# A nanobody against the acyl carrier protein of Alphaproteobacteria: mutations across the interface

Target, acyl carrier protein: MTEAEIIDRIEALVRDELDDDAISIQRSTRAVDVPGWDSLAHVRIVVAIERAFGVRFPMSAIGDVRDVGGLVDLIRRTA

Starting nanobody (VHH), numbered sequentially along the chain: QVQLQESGGGLVQPGGSLRLSCAASGTITGLYRAGWYRQAPGKERELVASIRSSGRTKYAESVEGRFTISRDNVKNTLYLQMNSLKPEDTAMYYCRDDFDRSWGQGTQVTVSS

The two are predicted to dock like this:
């Protein structure tokens, strides 16, 4: 999958998890920039990504992700 | 990639009921936002009902109170219970997984006396 395809899929997961179909994301998007993406939501979103992409992230990686680009890189590295 | 198979359509009289099923298979499940859409001849495909991973549902105004969307995460199956069917409900019904962006083949529902 291309980065753009991965971001598109992450966007769908975030919209579902936060119950907000108006959310747009890009590589530079940070969780603090997205309404409702708090620390609890972050864990849920990461778990949703693991399940959807068939990957398992190290526990430390969950807390270290700073933006959507970090999620993309983590998915590609772990896949 | 998810593969979707709709079933449960048919011919029914006005006021009747049908239950549609959508079996999801492949590498992921229908655990994300999923929905039922319908398309009558010469019309655009329209959302009928959707369900989020949380279980929250939304319905088109024309079907609210008559249709119920539900999901069985163990069987990886999406359902649409259709009660009090009307001739204007006649359409091809499709399920869709919002994550995978895929459509099923559709199942025909025809409401006619």
């Amino acid at each position: 999958m291309t980065e753009a395809e991965i971001i598109d899929r992450i966007e769908a997961l975030v919209r579902d998890e936060l119950d907000d179909d108006a959310i747009s994301i890009q590589r530079s998007t940070r969780a603090v920039d997205v309404p409702g993406w708090d620390s609890l939501a972050h864990v849920r979103i990461v778990v949703a990504i693991e399940r959807a992409f068939g990957v398992r992230f190290p526990m430390s990686a969950i807390g270290d992700v700073r933006d959507v680009g970090g999620l993309v890189d983590l998915i590609r590295r772990t896949a | 990639q998810v593969q979707l198979q709709e079933s449960g359509g048919g011919l029914v009289q006005p006021g009747g009921s049908l239950r549609l099923s959508c079996a999801a298979s492949g590498t992921i499940t229908g655990l994300y936002r999923a929905g039922w859409y319908r398309q009558a001849p010469g019309k655009e495909r329209e959302l009928v009902a959707s369900i989020r991973s949380s279980g929250r549902t939304k319905y088109a105004e024309s079907v609210e109170g008559r249709f119920t969307i539900s999901r069985d995460n163990v069987k990886n199956t999406l359902y649409l219970q259709m009660n009090s069917l009307k001739p204007e409900d006649t359409a091809m019904y499709y399920c869709r997984d919002d994550f995978d962006r895929s459509w099923g083949q559709g199942t025909q529902v025809t409401v006619s006396s």

Structures and outcomes alike were computed, so every change in binding given here is a prediction and not a measurement.

## CDR1, position 33

The first mutant carried threonine in place of Arg33, in CDR1 of the nanobody. The starting design, which served as the first reference, had no reliable modelled placement on the target, so no contacts can be given for the arginine. With threonine, the modelled interaction got much stronger, and this mutant became the reference. Thr33 formed two hydrogen bonds to the target's Asp16, one through its backbone and one through its side chain. A likely reason is size: threonine is compact and polar, whereas arginine is long and may have been hard to accommodate here, despite a positive charge that should suit an acidic neighbour.

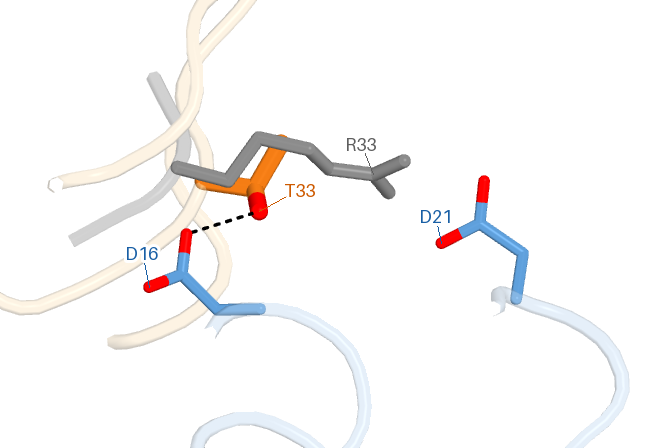
Close-up of threonine in place of Arg33, with the old side chain in gray, the new one in orange, and target residues Asp16 and Asp21 in blue. These views use one predicted model apiece and draw its polar contacts as dashes; the text follows the consensus of the predictions, so the two can differ.

## CDR2 and CDR3 beside the acidic residues

The next mutant combined three mutations: aspartate in place of Ser53 and leucine in place of Arg56, both in CDR2, and glutamate in place of Arg101 in CDR3. In the reference, Ser53 hydrogen-bonded to the target's Asp16 through both backbone and side chain, Arg56 lay against Asp19 and formed a salt bridge with it, and Arg101 formed a salt bridge with Asp8. The modelled interaction got much weaker, and the reference was kept. No dependable arrangement of the complex remained from which to read new contacts. Together the mutations removed two positive charges and added two negative ones near acidic target residues, which probably hurt, but the combination does not show which mutation mattered most.

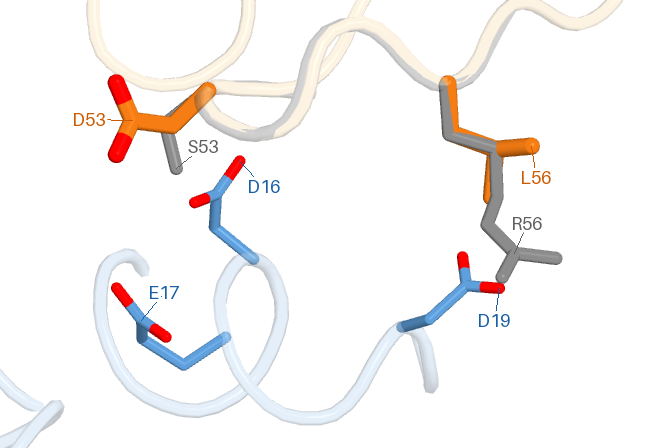
Close-up of aspartate in place of Ser53 and leucine in place of Arg56, laid onto the earlier design's pose, with target residues Asp16, Glu17 and Asp19.

Position 56 was then changed alone, with tryptophan in place of Arg56. This again put the contact and salt bridge with the target's Asp19 at stake. The modelled interaction became much weaker, so the reference stayed as it was. The prediction no longer held a trustworthy pose. Tryptophan is bulky and uncharged, so it could not replace the salt bridge, which may account for at least part of the loss.

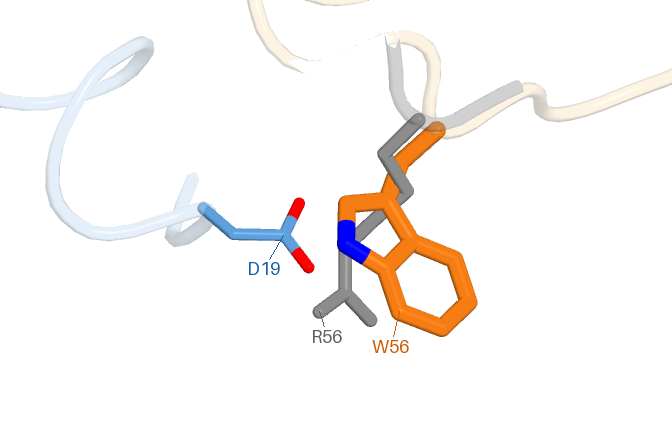
Close-up of tryptophan in place of Arg56, with target residue Asp19.

The same position was also tested with glutamate in place of Arg56, reversing the charge that faced Asp19. The modelled interaction weakened, though less severely than with tryptophan, and the reference was unchanged. Glu56 now sat near Asp19 with a charge of the same sign, and repulsion between the two is a plausible cause. The contacts do not explain why the neutral tryptophan fared worse than this reversal.

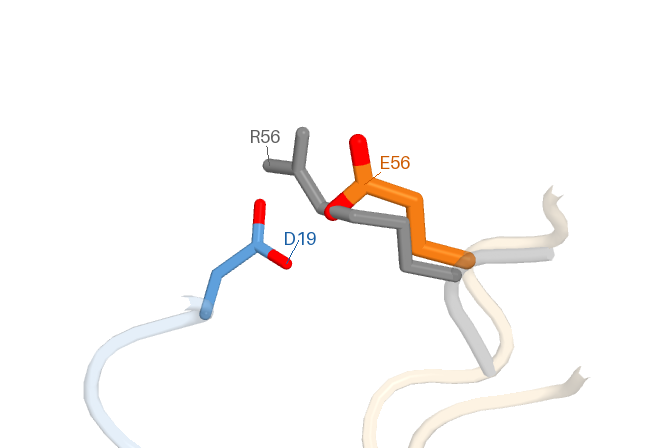
Close-up of glutamate in place of Arg56, with target residue Asp19.

Attention moved to histidine in place of Ser53, the CDR2 serine with two hydrogen bonds to the target's Asp16. The modelled interaction got weaker, and the serine was retained. Yet His53 kept both hydrogen bonds and added close contact with Asp16. Elsewhere, the nanobody's Phe99 gained contact with the target's Leu13, while its Leu31 lost contact with Arg51. The larger side chain may have fitted less comfortably, but the contacts alone do not settle the matter.

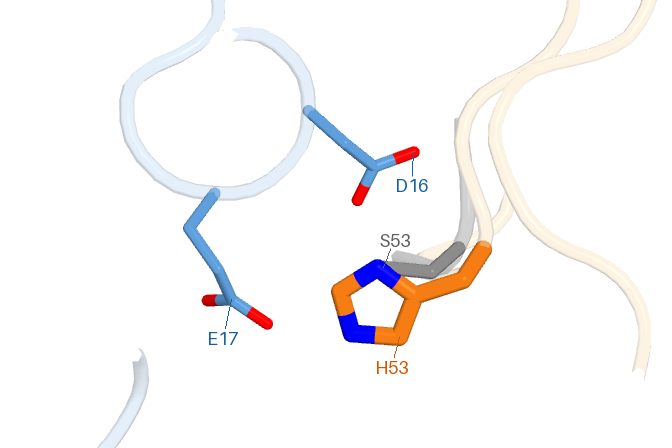
Close-up of histidine in place of Ser53, with target residues Asp16 and Glu17.

Another triple mutant had lysine in place of Ser53, tyrosine in place of Arg56 and lysine in place of Arg101. The contacts at stake were those of the earlier triple mutant: the hydrogen bonds to Asp16 and the salt bridges to Asp19 and Asp8. Here too, the modelled interaction became much weaker, and none of the three mutations was carried forward. The model gave no reliable placement. Tyrosine removed the positive charge opposite Asp19, whereas lysine preserved the charge at position 101, but the damage cannot be divided among the three from this mutant alone.

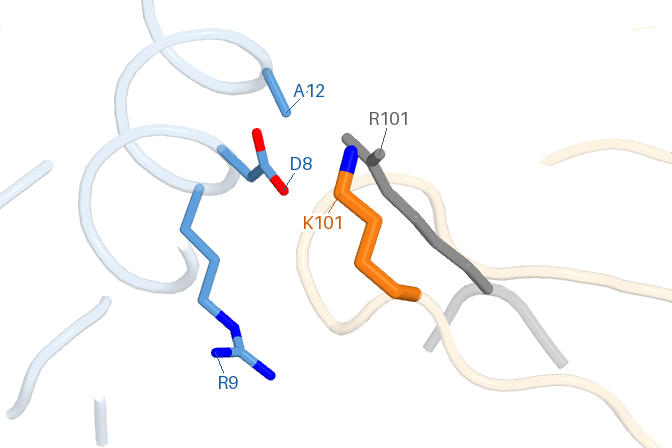
Close-up of lysine in place of Arg101, with target residues Asp8, Arg9 and Ala12.

With valine in place of Ser53, the side chain stayed fairly small but lost its polar group. The serine it replaced had bonded to Asp16 through both side chain and backbone. The modelled interaction grew much weaker, leaving the reference in place, and no dependable pose was found. Because valine's side chain cannot hydrogen-bond, the loss of that link to Asp16 is a reasonable explanation.

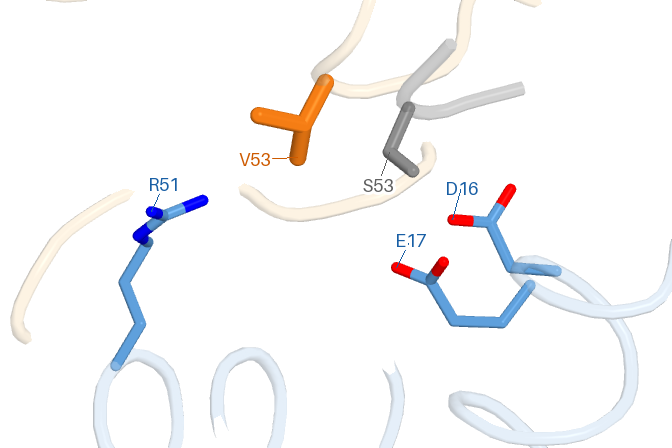
Close-up of valine in place of Ser53, with target residues Asp16, Glu17 and Arg51.

## CDR3 near Ala12

In CDR3, isoleucine was placed at position 98 in place of Asp98, a residue that had made only marginal contact with the target's Ala12. The modelled interaction got weaker, and the aspartate was kept. Ile98 did rest more fully against Ala12, as a greasy side chain beside an alanine might be expected to do. That local gain did not translate into stronger predicted binding, and the listed contacts do not reveal why.

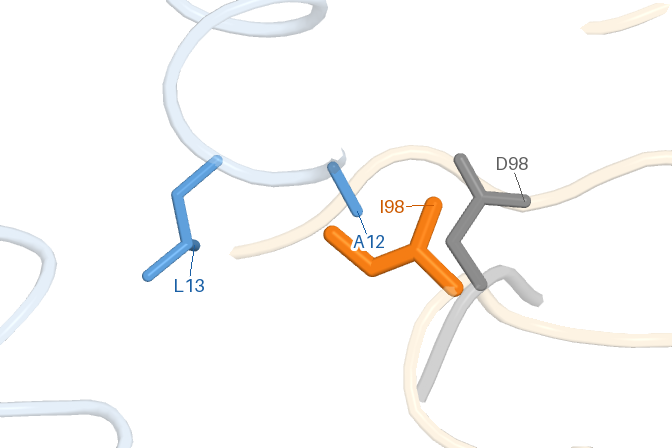
Close-up of isoleucine in place of Asp98, with target residues Ala12 and Leu13.

## CDR2 between Asp16 and Asp21

The next mutant had tyrosine in place of Arg52. This CDR2 arginine had lain against the target's Asp16 and Asp19 and formed salt bridges with Asp19 and Asp21. The modelled interaction got much weaker, and the reference stood. The complex lost its well-defined predicted arrangement. Tyrosine is neutral at ordinary pH and could not supply those salt bridges, which probably contributed.

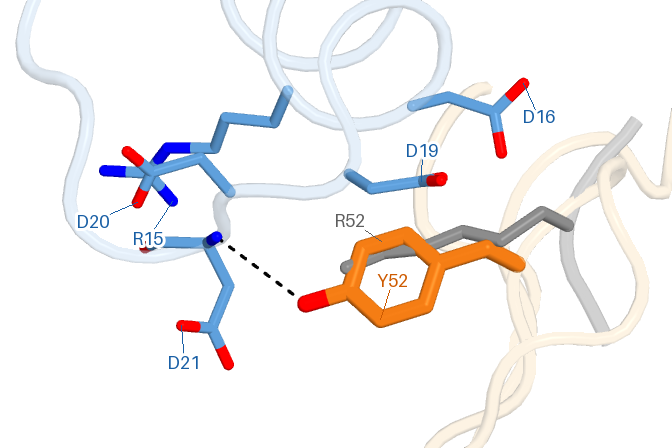
Close-up of tyrosine in place of Arg52, with target residues Arg15, Asp16, Asp19, Asp20 and Asp21.

Lysine in place of Ser53 was then tested by itself, again setting the two hydrogen bonds to Asp16 at risk. The modelled interaction weakened greatly, without a trustworthy pose, and serine remained in the reference. This mutation alone was therefore enough for a large predicted loss, although the other two in the earlier triple mutant may have added to it. A positive charge near Asp16 was evidently not sufficient in the model; lysine's much greater length is a possible reason.

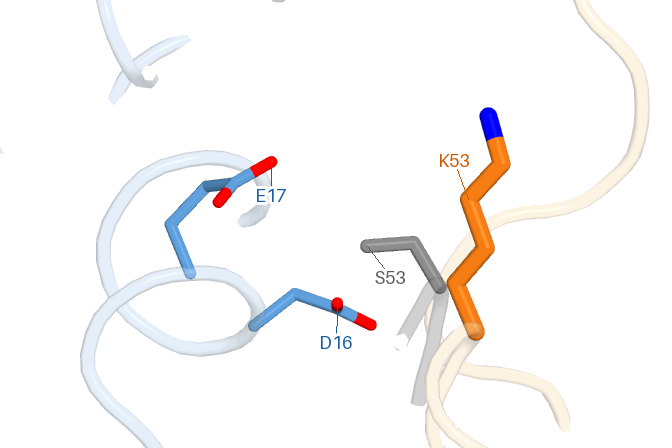
Close-up of lysine in place of Ser53, with target residues Asp16 and Glu17.

A more conservative mutation put lysine in place of Arg52, keeping the positive charge beside Asp16, Asp19 and Asp21. Even so, the modelled interaction got much weaker, and the arginine was retained. Lys52 kept its contact with Asp19 and its salt bridges to Asp19 and Asp21, but no longer lay against Asp16. Lysine's smaller charged group may cover less of this acidic surface, though the one lost contact seems modest beside so large a predicted effect.

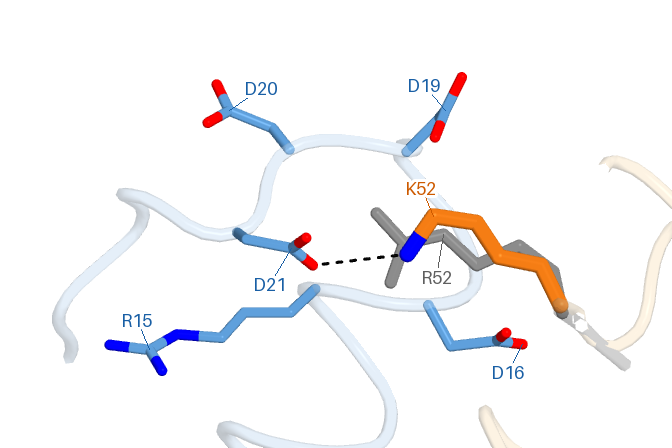
Close-up of lysine in place of Arg52, with target residues Arg15, Asp16, Asp19, Asp20 and Asp21.

Histidine in place of Arg52 tested a shorter side chain against the same three aspartates. The modelled interaction again became much weaker, and the reference did not change. No reliable placement emerged. Histidine is shorter than arginine and often uncharged near neutral pH, so it was probably a poor substitute for the arginine's salt bridges.

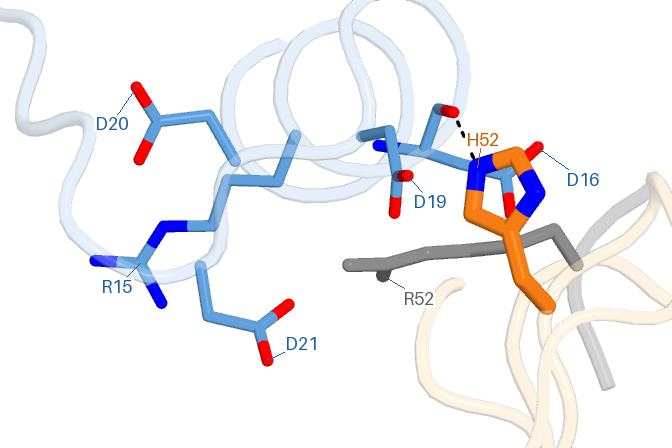
Close-up of histidine in place of Arg52, with target residues Arg15, Asp16, Asp19, Asp20 and Asp21.

Glycine in place of Ser53 removed the side chain that had hydrogen-bonded to Asp16, while leaving the backbone able to do so. The modelled interaction got weaker, and serine stayed. Gly53 kept only the backbone hydrogen bond. The nanobody's Phe99 gained contacts with the target's Leu13 and Phe53, and its Arg101 came to rest against Asp8, yet these gains did not offset the predicted loss. The missing side-chain hydrogen bond is the simplest explanation.

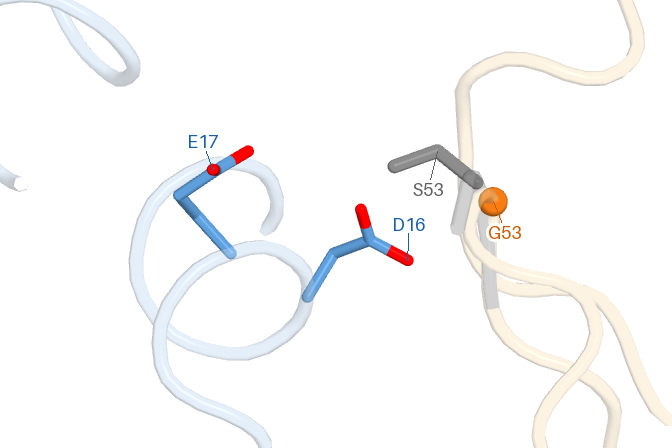
Close-up of glycine in place of Ser53, with target residues Asp16 and Glu17.

## CDR1 against the target's helices

Back in CDR1, a mutant carried tyrosine in place of Thr33, the residue that hydrogen-bonded twice to Asp16. The modelled interaction got much weaker, so threonine was kept, and the pose was no longer dependable. Tyrosine also has a hydroxyl group, so polarity alone does not account for the result; its large ring may simply have been too big for the space.

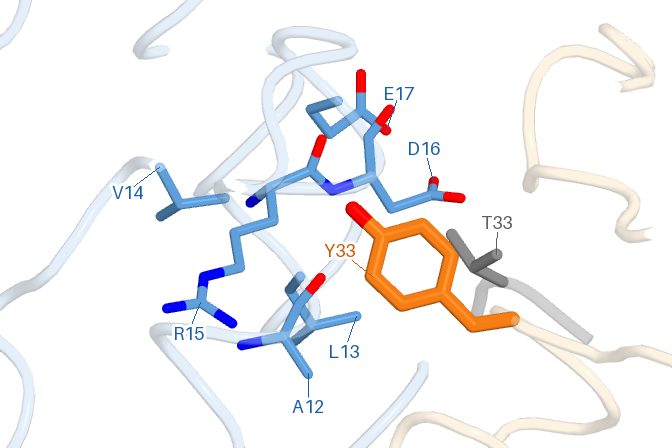
Close-up of tyrosine in place of Thr33, laid onto the earlier design's pose, with target residues Ala12, Leu13, Val14, Arg15, Asp16 and Glu17.

At the neighbouring position, tryptophan was introduced in place of Tyr32, which had lain against the target's Ala12, Leu13 and Ala52. The modelled interaction got much stronger, and this mutant became the new reference. Trp32 touched Leu13, Ala48, Arg51 and Ala52, giving up Ala12. Phe99 also gained contacts with Leu13 and Phe53 of the target, and Arg101 with Asp8. Those same secondary gains had accompanied the weaker glycine mutant, so they are unlikely to explain the improvement alone. Tryptophan's larger aromatic surface, spread over more of the helices, is the likelier reason.

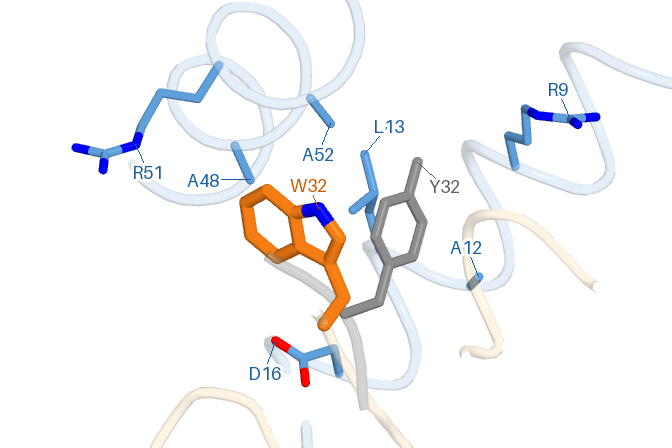
Close-up of tryptophan in place of Tyr32, with target residues Arg9, Ala12, Leu13, Asp16, Ala48, Arg51 and Ala52.

## CDR2 and CDR3 in combination

A further mutant combined lysine in place of Arg56, asparagine in place of Asp100 and alanine in place of Arg101. In the reference, Arg56 held Asp19 by contact and salt bridge, Asp100 only grazed the target's Arg9, and Arg101 lay against Asp8 and formed a salt bridge with it. The modelled interaction got stronger, and all three mutations were carried forward. Lys56 preserved both interactions with Asp19, Asn100 formed a hydrogen bond to Arg9, and Ala101 made no lasting contact. The new hydrogen bond may have helped, but the three contributions cannot be separated.

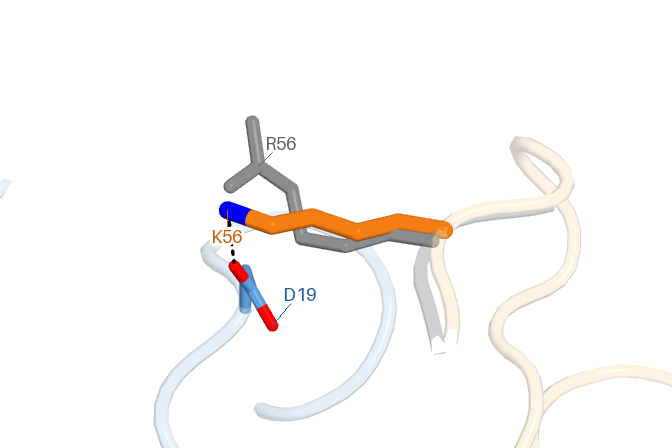
Close-up of lysine in place of Arg56, with target residue Asp19.

## The complete design

That mutant was the final one and the best overall, with a much stronger modelled interaction than the starting design and a confidently predicted interface. It differed from the start by Trp32, Thr33, Lys56, Asn100 and Ala101.

Final nanobody: QVQLQESGGGLVQPGGSLRLSCAASGTITGLWTAGWYRQAPGKERELVASIRSSGKTKYAESVEGRFTISRDNVKNTLYLQMNSLKPEDTAMYYCRDDFNASWGQGTQVTVSS

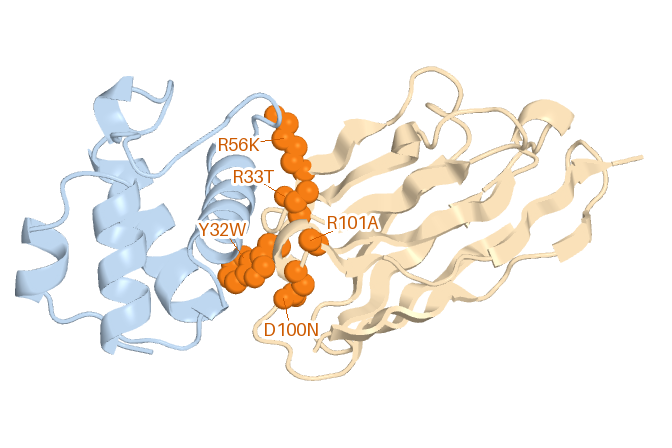
The whole final complex, with the target in pale blue, the nanobody in pale orange, and the side chains that differ from the start as orange spheres.

## What this target wants from a binder

The predictions favored a binder that met the acidic stretch from Asp16 to Asp21 with precisely chosen polar and positive side chains. Position 33 favored compact threonine over arginine or tyrosine. Position 53 favored serine: glycine, histidine, valine and lysine all weakened the modelled interaction, so neither a backbone hydrogen bond nor added charge was enough. Position 52 favored arginine specifically, since even lysine brought a large predicted loss. Position 56 appeared to need a positive charge facing Asp19; tryptophan and glutamate were unfavorable, while lysine was accepted within a successful combination.

Against the helices, the predictions favored a broad aromatic side chain at position 32, where tryptophan surpassed tyrosine. Phe99 lay nearby against Arg9, Leu13, Ala52 and Phe53 in the final model, but it was never varied, so its importance remains untested. The same caution applies to Thr29, which contacted Ala52, and to Lys58, which formed a salt bridge with Asp21.

In CDR3, aspartate was preferred to isoleucine at position 98. Asparagine at 100 and alanine at 101 were favorable only as part of a combination, which suggests that the salt bridge to Asp8 was dispensable there without proving that its loss helped. Overall, the predictions advise against bulk at positions 33 and 53, loss of positive charge at 52 and 56, and the assumption that one more contact must mean stronger binding.